Mutational analysis of a nanobody designed against a HicB-like antitoxin domain protein

The starting design was a 122-residue nanobody (VHH) modelled against a HicB-like antitoxin domain-containing protein from candidate-phyla bacteria. All structures and outcomes described here were computed, and no affinity was measured. Residues are numbered sequentially along each chain, not by an antibody scheme.

Target sequence: MQLNLTSQIWKEGKMYVSYNPELDISTCGRTLNEAKKNLKEAIEAFLEEAEKMGTLKQILKESGFVLEKRKWQAPEFLGWERIPIAI

Starting design: QVQLQESGGGLVQAGGSLRLSCAKSGRTSGTYAMGWFRQAPGKEREFVAAINGIGGRTNYADSVKGRFTILRDKGMNTAYLQMNSLEPEDTAVYYCAAGFVRRLRGPLYVFWGQGTQVTVSS

This is the structural model for those sequences.
């Protein structure tokens, strides 16, 4: 089974912060690549622990995932944009 | 799998101090929130203190503010709880916990240590 999930990455000071909006999981790293790797590993650990705790199905449903033919499908990613705002 | 091991508990007189340590091992490549909880005999486990794995923000239960300090080493694998001005009501088993950092909701603590006894005599 394979999921394609979103990684959003910022620089906050000296730290790269990574975030997965589908599961609301955040982590960080000292480099861009470290932040990406840490997020993937954190998501994997999160899903493993949720399955062990018996809470995985509830968490995925609350996050907008759909169970189709015994496979969880993430919300469909359609794109990103930066919106300029003047106040 | 993340594993947590507490140490530093013991017997101390009222007004005394102790420093608890929690070593995190196993799958540790992610950034985790770390926290301390305690359970006195016949009571529910209660929150004591936490430190966010991103940015290092700390939070404390009202009952320990000003007396307890949570710290984390630079390697992010050890958390400490410095407990000062201890009182008999601080007597409990103290548990270290680690959890996933969430941006919209508070941390989800899923990894727990075995606990270390702290006893404060009057």
């Amino acid at each position: 089974m394979q999921l394609n999930l979103t990684s959003q990455i910022w620089k906050e000071g000296k730290m790269y912060v990574s975030y997965n909006p589908e599961l609301d999981i955040s982590t960080c790293g000292r480099t861009l690549n470290e932040a990406k790797k840490n997020l993937k590993e954190a998501i994997e650990a999160f899903l493993e622990e949720a399955e062990k705790m018996g809470t995985l199905k509830q968490i995925l449903k609350e996050s907008g995932f759909v169970l189709e033919k015994r496979k969880w499908q993430a919300p469909e990613f359609l794109g990103w944009e930066r919106i300029p705002i003047a106040i | 799998q993340v594993q947590l091991q507490e140490s530093g508990g013991g017997l101390v007189q009222a007004g005394g101090s102790l420093r608890l340590s929690c070593a995190k091992s196993g799958r540790t490549s992610g950034t985790y929130a770390m926290g301390w909880f305690r359970q006195a005999p016949g009571k529910e486990r209660e929150f004591v203190a936490a430190i966010n794995g991103i940015g290092g923000r700390t939070n404390y239960a009202d009952s320990v503010k000003g007396r307890f300090t949570i710290l984390r080493d630079k390697g992010m694998n050890t958390a400490y709880l410095q407990m000062n001005s201890l009182e008999p009501e601080d007597t409990a088993v103290y548990y270290c916990a680690a959890g996933f950092v969430r941006r919209l909701r508070g941390p989800l603590y899923v990894f727990w240590g075995q606990g270390t006894q702290v006893t404060v005599s009057s």

The binder's CDR3 ran along a target strand, with backbone hydrogen bonds from V101 to target S26 and from R103, L104 and R105 to target D24. Binder F100, L108 and F111 covered a target helix bearing A45, F46 and E49. In CDR2, I54 lay against the strand, while R27 and S29 of CDR1 reached target E48 and E41, respectively. Each variant was made from the best design so far, termed the template.

(1) R27->F/I54->M replaced an arginine that contacted target A45 and formed a salt bridge with target E48, and an isoleucine resting on target S26, T27 and C28. The binder bearing these mutations was predicted to underperform the template. It could not be placed reliably on the target. Loss of a positive charge beside the acidic helix, or a more flexible side chain on the strand, may have been responsible.

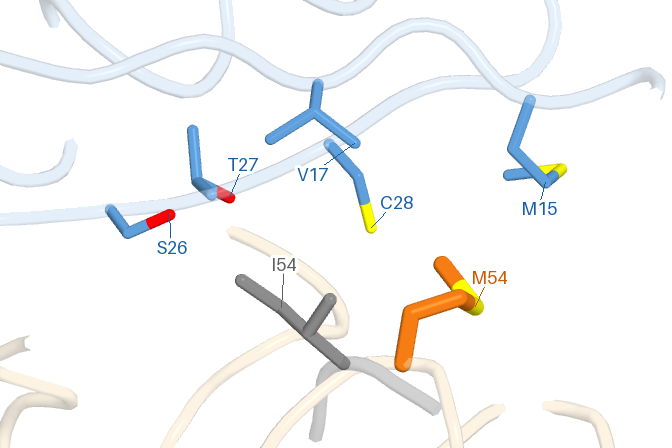
I54->M near target M15, V17, S26, T27 and C28, with the old side chain gray, the new one orange and target residues blue. Each close-up shows one of several predicted models, with close polar atoms joined by dashes; the discussion ignores those that don't recur across predictions.

(2) In Y32->V/R103->N, the tyrosine had only grazed target A45, whereas the arginine had lain against target W10 and Y19 and paired with the backbone of target D24. The predicted effect on binding was strongly detrimental. No dependable pose emerged, so contacts could not explain the loss or assign it to either mutation.

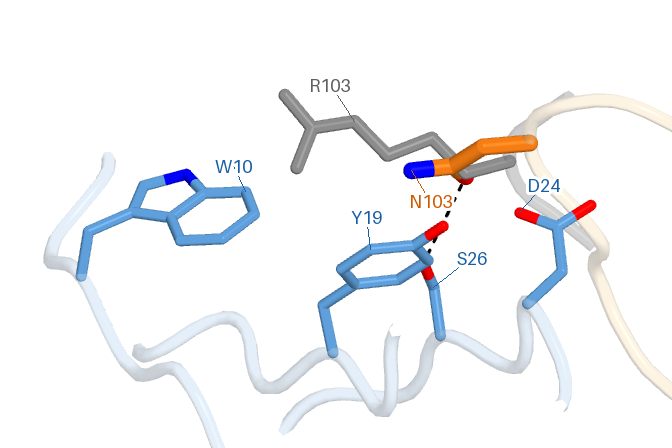
R103->N with target W10, Y19, D24 and S26.

(3) T31->A/L104->P altered a threonine touching target T27 and C28 and a leucine that met target D24 through packing and a backbone hydrogen bond. Against the target, this variant was predicted to perform far worse than the template. Its position was uncertain. Proline lacks an amide hydrogen and restricts the backbone, which plausibly disrupted bonding at position 104.

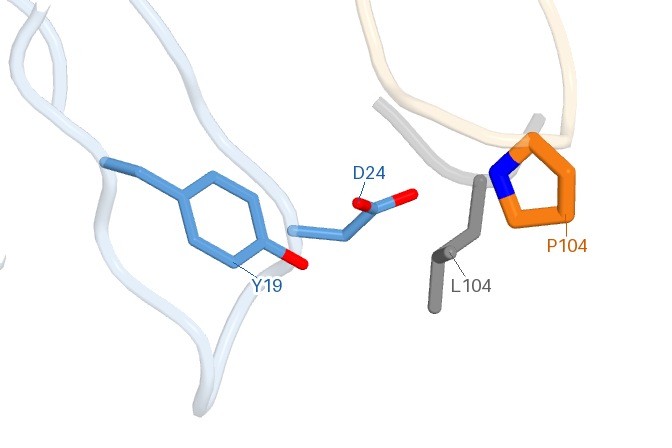
L104->P, superimposed on the template's pose, with target Y19 and D24.

(4) T31->G/R102->L removed the same threonine and an arginine lying against target D24. This pair tended to worsen modelled binding and gave no reliable pose. The arginine's charge may have suited its acidic neighbor, although added flexibility in CDR1 could also have contributed.

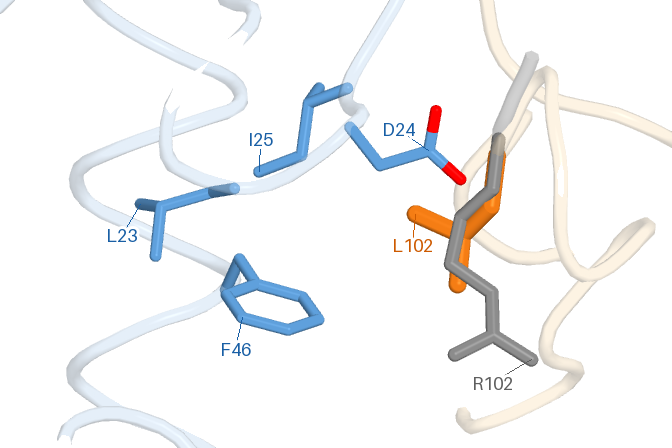
R102->L with target L23, D24, I25 and F46.

(5) Y32->N/R105->K changed the tyrosine at the edge of target A45 and an arginine whose backbone bonded to target D24. Following these mutations, the complex showed improved predicted binding, and the variant became the template. N32 formed a hydrogen bond to target T27, K105 kept the backbone bond, and F100 gained contact with target A42. The small polar asparagine may have seated CDR1 better against the strand, but its contribution was not isolated.

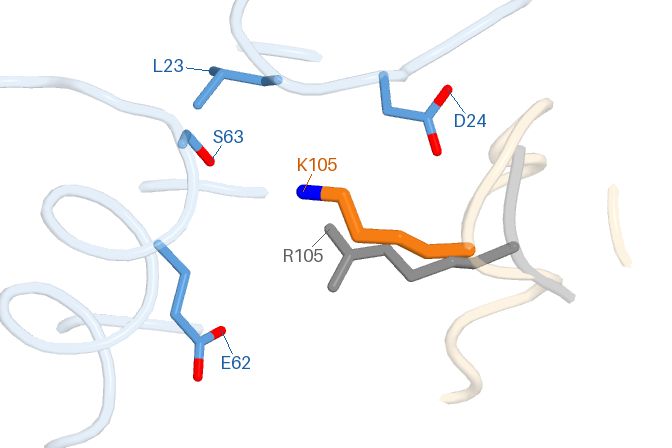
R105->K with target L23, D24, E62 and S63.

(6) R103->L/K105->M replaced two residues with backbone bonds to target D24, the arginine also touching target W10, Y19 and S26. Under these mutations, the interface was predicted to weaken. The backbone bonds persisted, L103 no longer reached target W10, and M105 leaned on target D24. These modest shifts did not clearly explain the result, though removing two positive charges near an aspartate may have mattered.

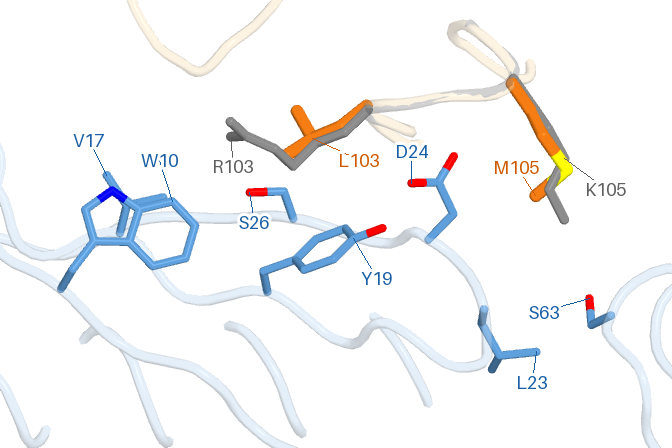
R103->L/K105->M with target W10, V17, Y19, L23, D24, S26 and S63.

(7) G56->D/R103->P changed a CDR2 glycine with no stable target contact and the same arginine spanning target W10, Y19, D24 and S26. The binder bearing this pair outperformed the template in the prediction and replaced it. P103 nestled against target Y19, D24 and S26 without the former backbone bonds. S29 gained packing against target E41, while I54 lost contact with target S26. The proline ring may have fixed the loop in a suitable shape, although a contribution from D56 could not be excluded.

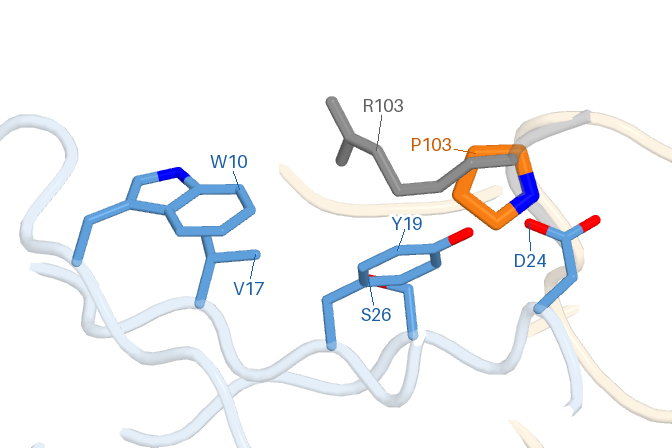
R103->P with target W10, V17, Y19, D24 and S26.

(8) G55->N/F100->I altered another glycine without lasting contact and the phenylalanine covering target A42, A45 and F46. The computed effect on binding was detrimental. N55 stayed unengaged, and I100 touched target I25 and F46 but neither alanine. Among other shifts, V110 replaced F111 against target E49. A short, branched side chain probably covered the helix less well than a flat ring.

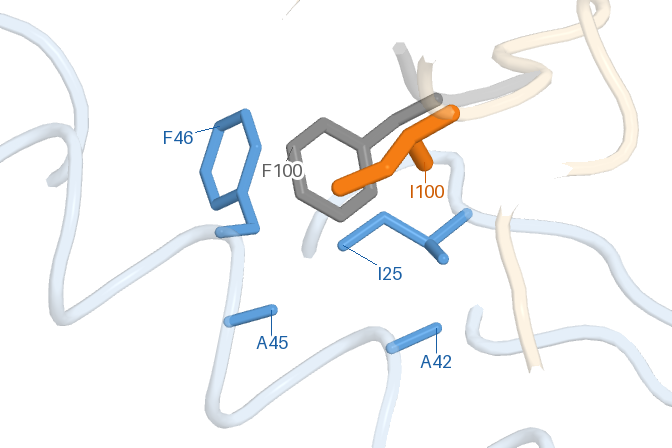
F100->I with target I25, A42, A45 and F46.

(9) F100->I/V110->L replaced that phenylalanine together with a valine that only brushed target E49 and M53. Against the target, the variant was predicted to perform worse than the template. I100 met target I25 and A42 but lost target A45 and F46, and L110 contacted target E49 while F111 no longer did. The longer leucine apparently could not compensate for the missing ring.

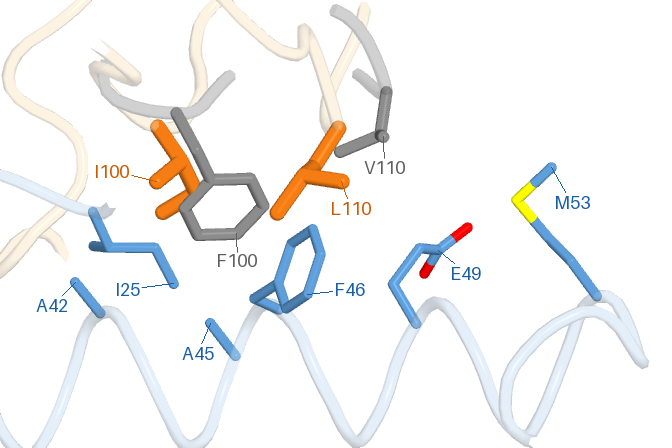
F100->I/V110->L with target I25, A42, A45, F46, E49 and M53.

(10) T31->L/F100->I changed a threonine that by now had no consistent target contact, along with the phenylalanine on the helix. This combination tended to worsen predicted binding. L31 found no partner, and I100 touched target I25 and F46 while leaving both alanines, again suggesting incomplete coverage.

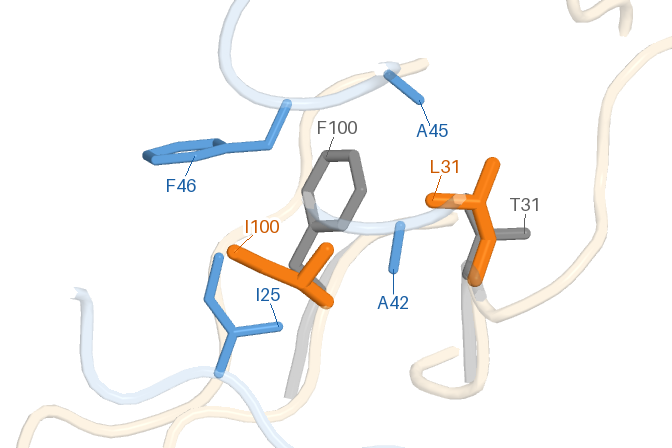
T31->L/F100->I with target I25, A42, A45 and F46.

(11) F100->M/R102->K exchanged the ring over target A42, A45 and F46 and the arginine beside target D24. Following these mutations, the complex showed severely impaired computed binding, with no trustworthy pose. Hydrophobicity and charge were both conserved, so side-chain shape probably mattered at one or both positions.

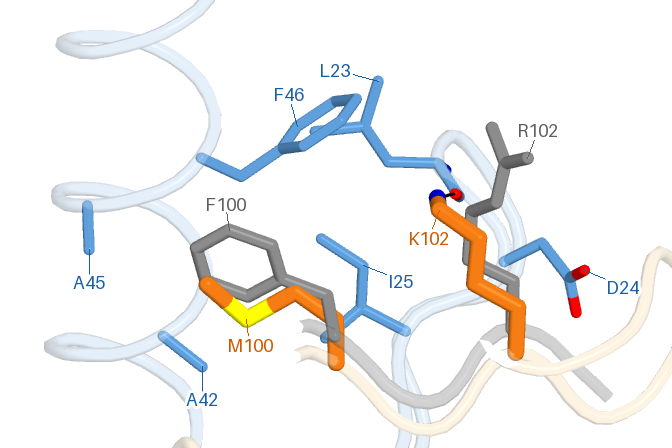
F100->M/R102->K with target L23, D24, I25, A42, A45 and F46.

(12) G30->R/V110->L enlarged two residues in marginal contact, the glycine with target T27, N38 and A42 and the valine with target E49 and M53. Under this pair, the modelled interface became weaker. R30 formed a salt bridge with target E41 and L110 reached target F46 and M53, but S29 lost its hydrogen bond and packing with target E41. The new bridge may simply have displaced a useful interaction.

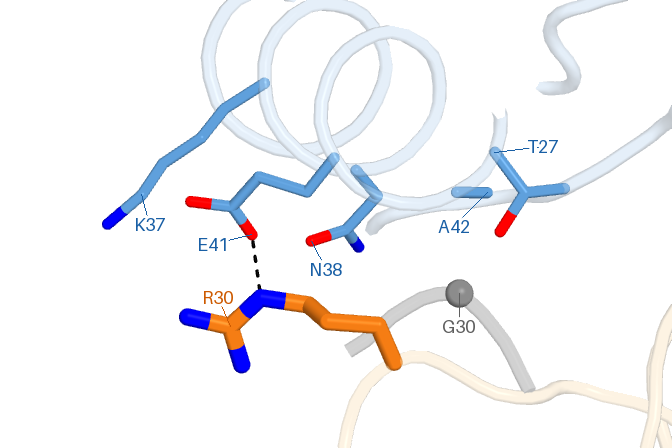
G30->R with target T27, K37, N38, E41 and A42.

(13) D56->G/L104->P reverted an aspartate lacking stable contacts and replaced the leucine whose backbone bonded to target D24. The binder bearing both was predicted to fall far below the template, and its placement was unresolved. Both variants containing P104 had thus suffered large losses, which implicated a backbone intolerant of proline at this position.

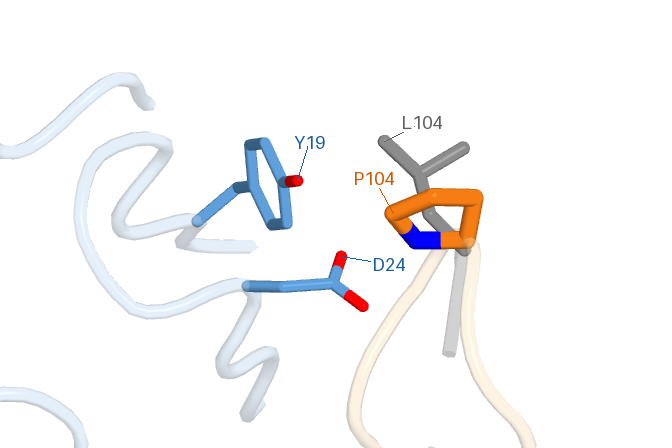
L104->P, overlaid on the template's pose, with target Y19 and D24.

(14) G55->N/L104->K changed the unengaged CDR2 glycine and the same leucine on target D24. The predicted effect on binding was favorable, and the variant became the template. K104 preserved both the packing and the backbone bond, N55 made no persistent contact, and I54 regained target S26. A positive charge beside the aspartate was a plausible benefit, but N55 might also have helped by adjusting CDR2.

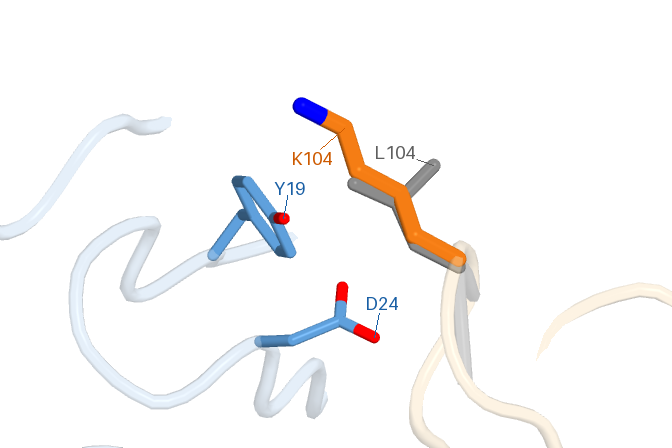
L104->K with target Y19 and D24.

(15) F100->I/K105->R replaced the helix-covering phenylalanine and a lysine that now lay against target D24 and hydrogen-bonded to both it and target S63. Against the target, this variant was computed to perform worse than the template. R105 reproduced the lysine's contacts, whereas I100 traded target A45 and F46 for target I25. R102 reached target F46, and F111 left target E49. The missing ring was the likelier cause, since every variant containing I100 had fared worse.

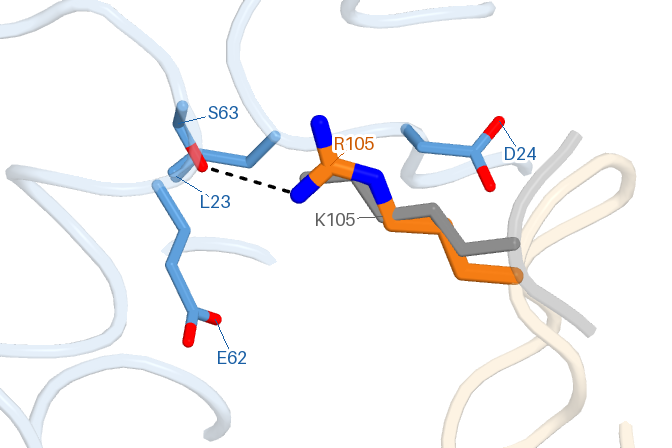
K105->R with target L23, D24, E62 and S63.

(16) I54->V/V101->G trimmed an isoleucine spanning target V17, S26, T27 and C28 and a valine paired with the backbone of target S26. These mutations worsened predicted binding greatly. V54 retained only target T27 and C28, although G101 kept its backbone bond and N32 gained a hydrogen bond to the backbone of target S26. Reduced packing, a more flexible CDR3, or both probably accounted for the loss.

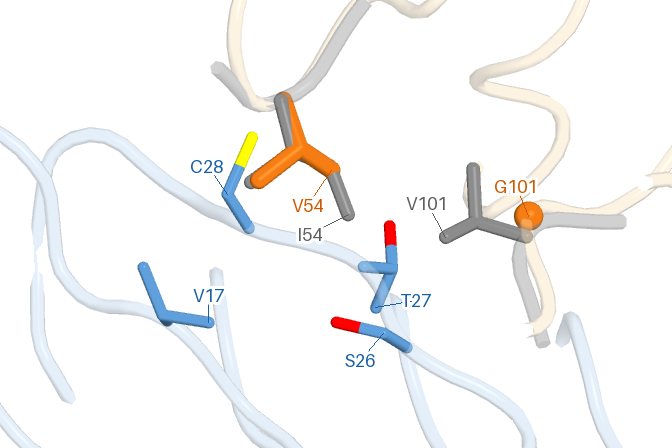
I54->V/V101->G with target V17, S26, T27 and C28.

The best design overall was variant 14, which carried Y32->N/G55->N/G56->D/R103->P/L104->K/R105->K. Its predicted binding was far better than that of the starting design, and its interface was modelled with moderate confidence.

Final design: QVQLQESGGGLVQAGGSLRLSCAKSGRTSGTNAMGWFRQAPGKEREFVAAINGINDRTNYADSVKGRFTILRDKGMNTAYLQMNSLEPEDTAVYYCAAGFVRPKKGPLYVFWGQGTQVTVSS

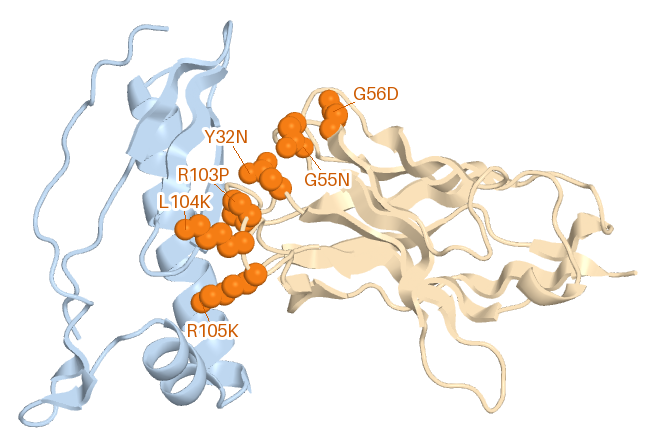
The final complex, with the target pale blue, the binder pale orange and side chains that differ from the start shown as orange spheres.

Because mutations came in pairs, preferences at single positions remained inferences. The predictions favored a binder that covered the target helix with an aromatic F100, supported by hydrophobic L108, V110 and F111, and met the strand with branched I54 and V101 and a small polar N32. Around target D24, they favored basic residues at binder positions 102, 104 and 105, with backbone hydrogen bonds from the latter two and proline accommodated at 103. The helix's glutamates were matched by R27, bridging target E44 and E48, and by S29, bonding to target E41. The predictions argued against proline at 104, aliphatic replacements for F100, shrinking I54 and V101 together, and adding bulk that cost S29 its partner.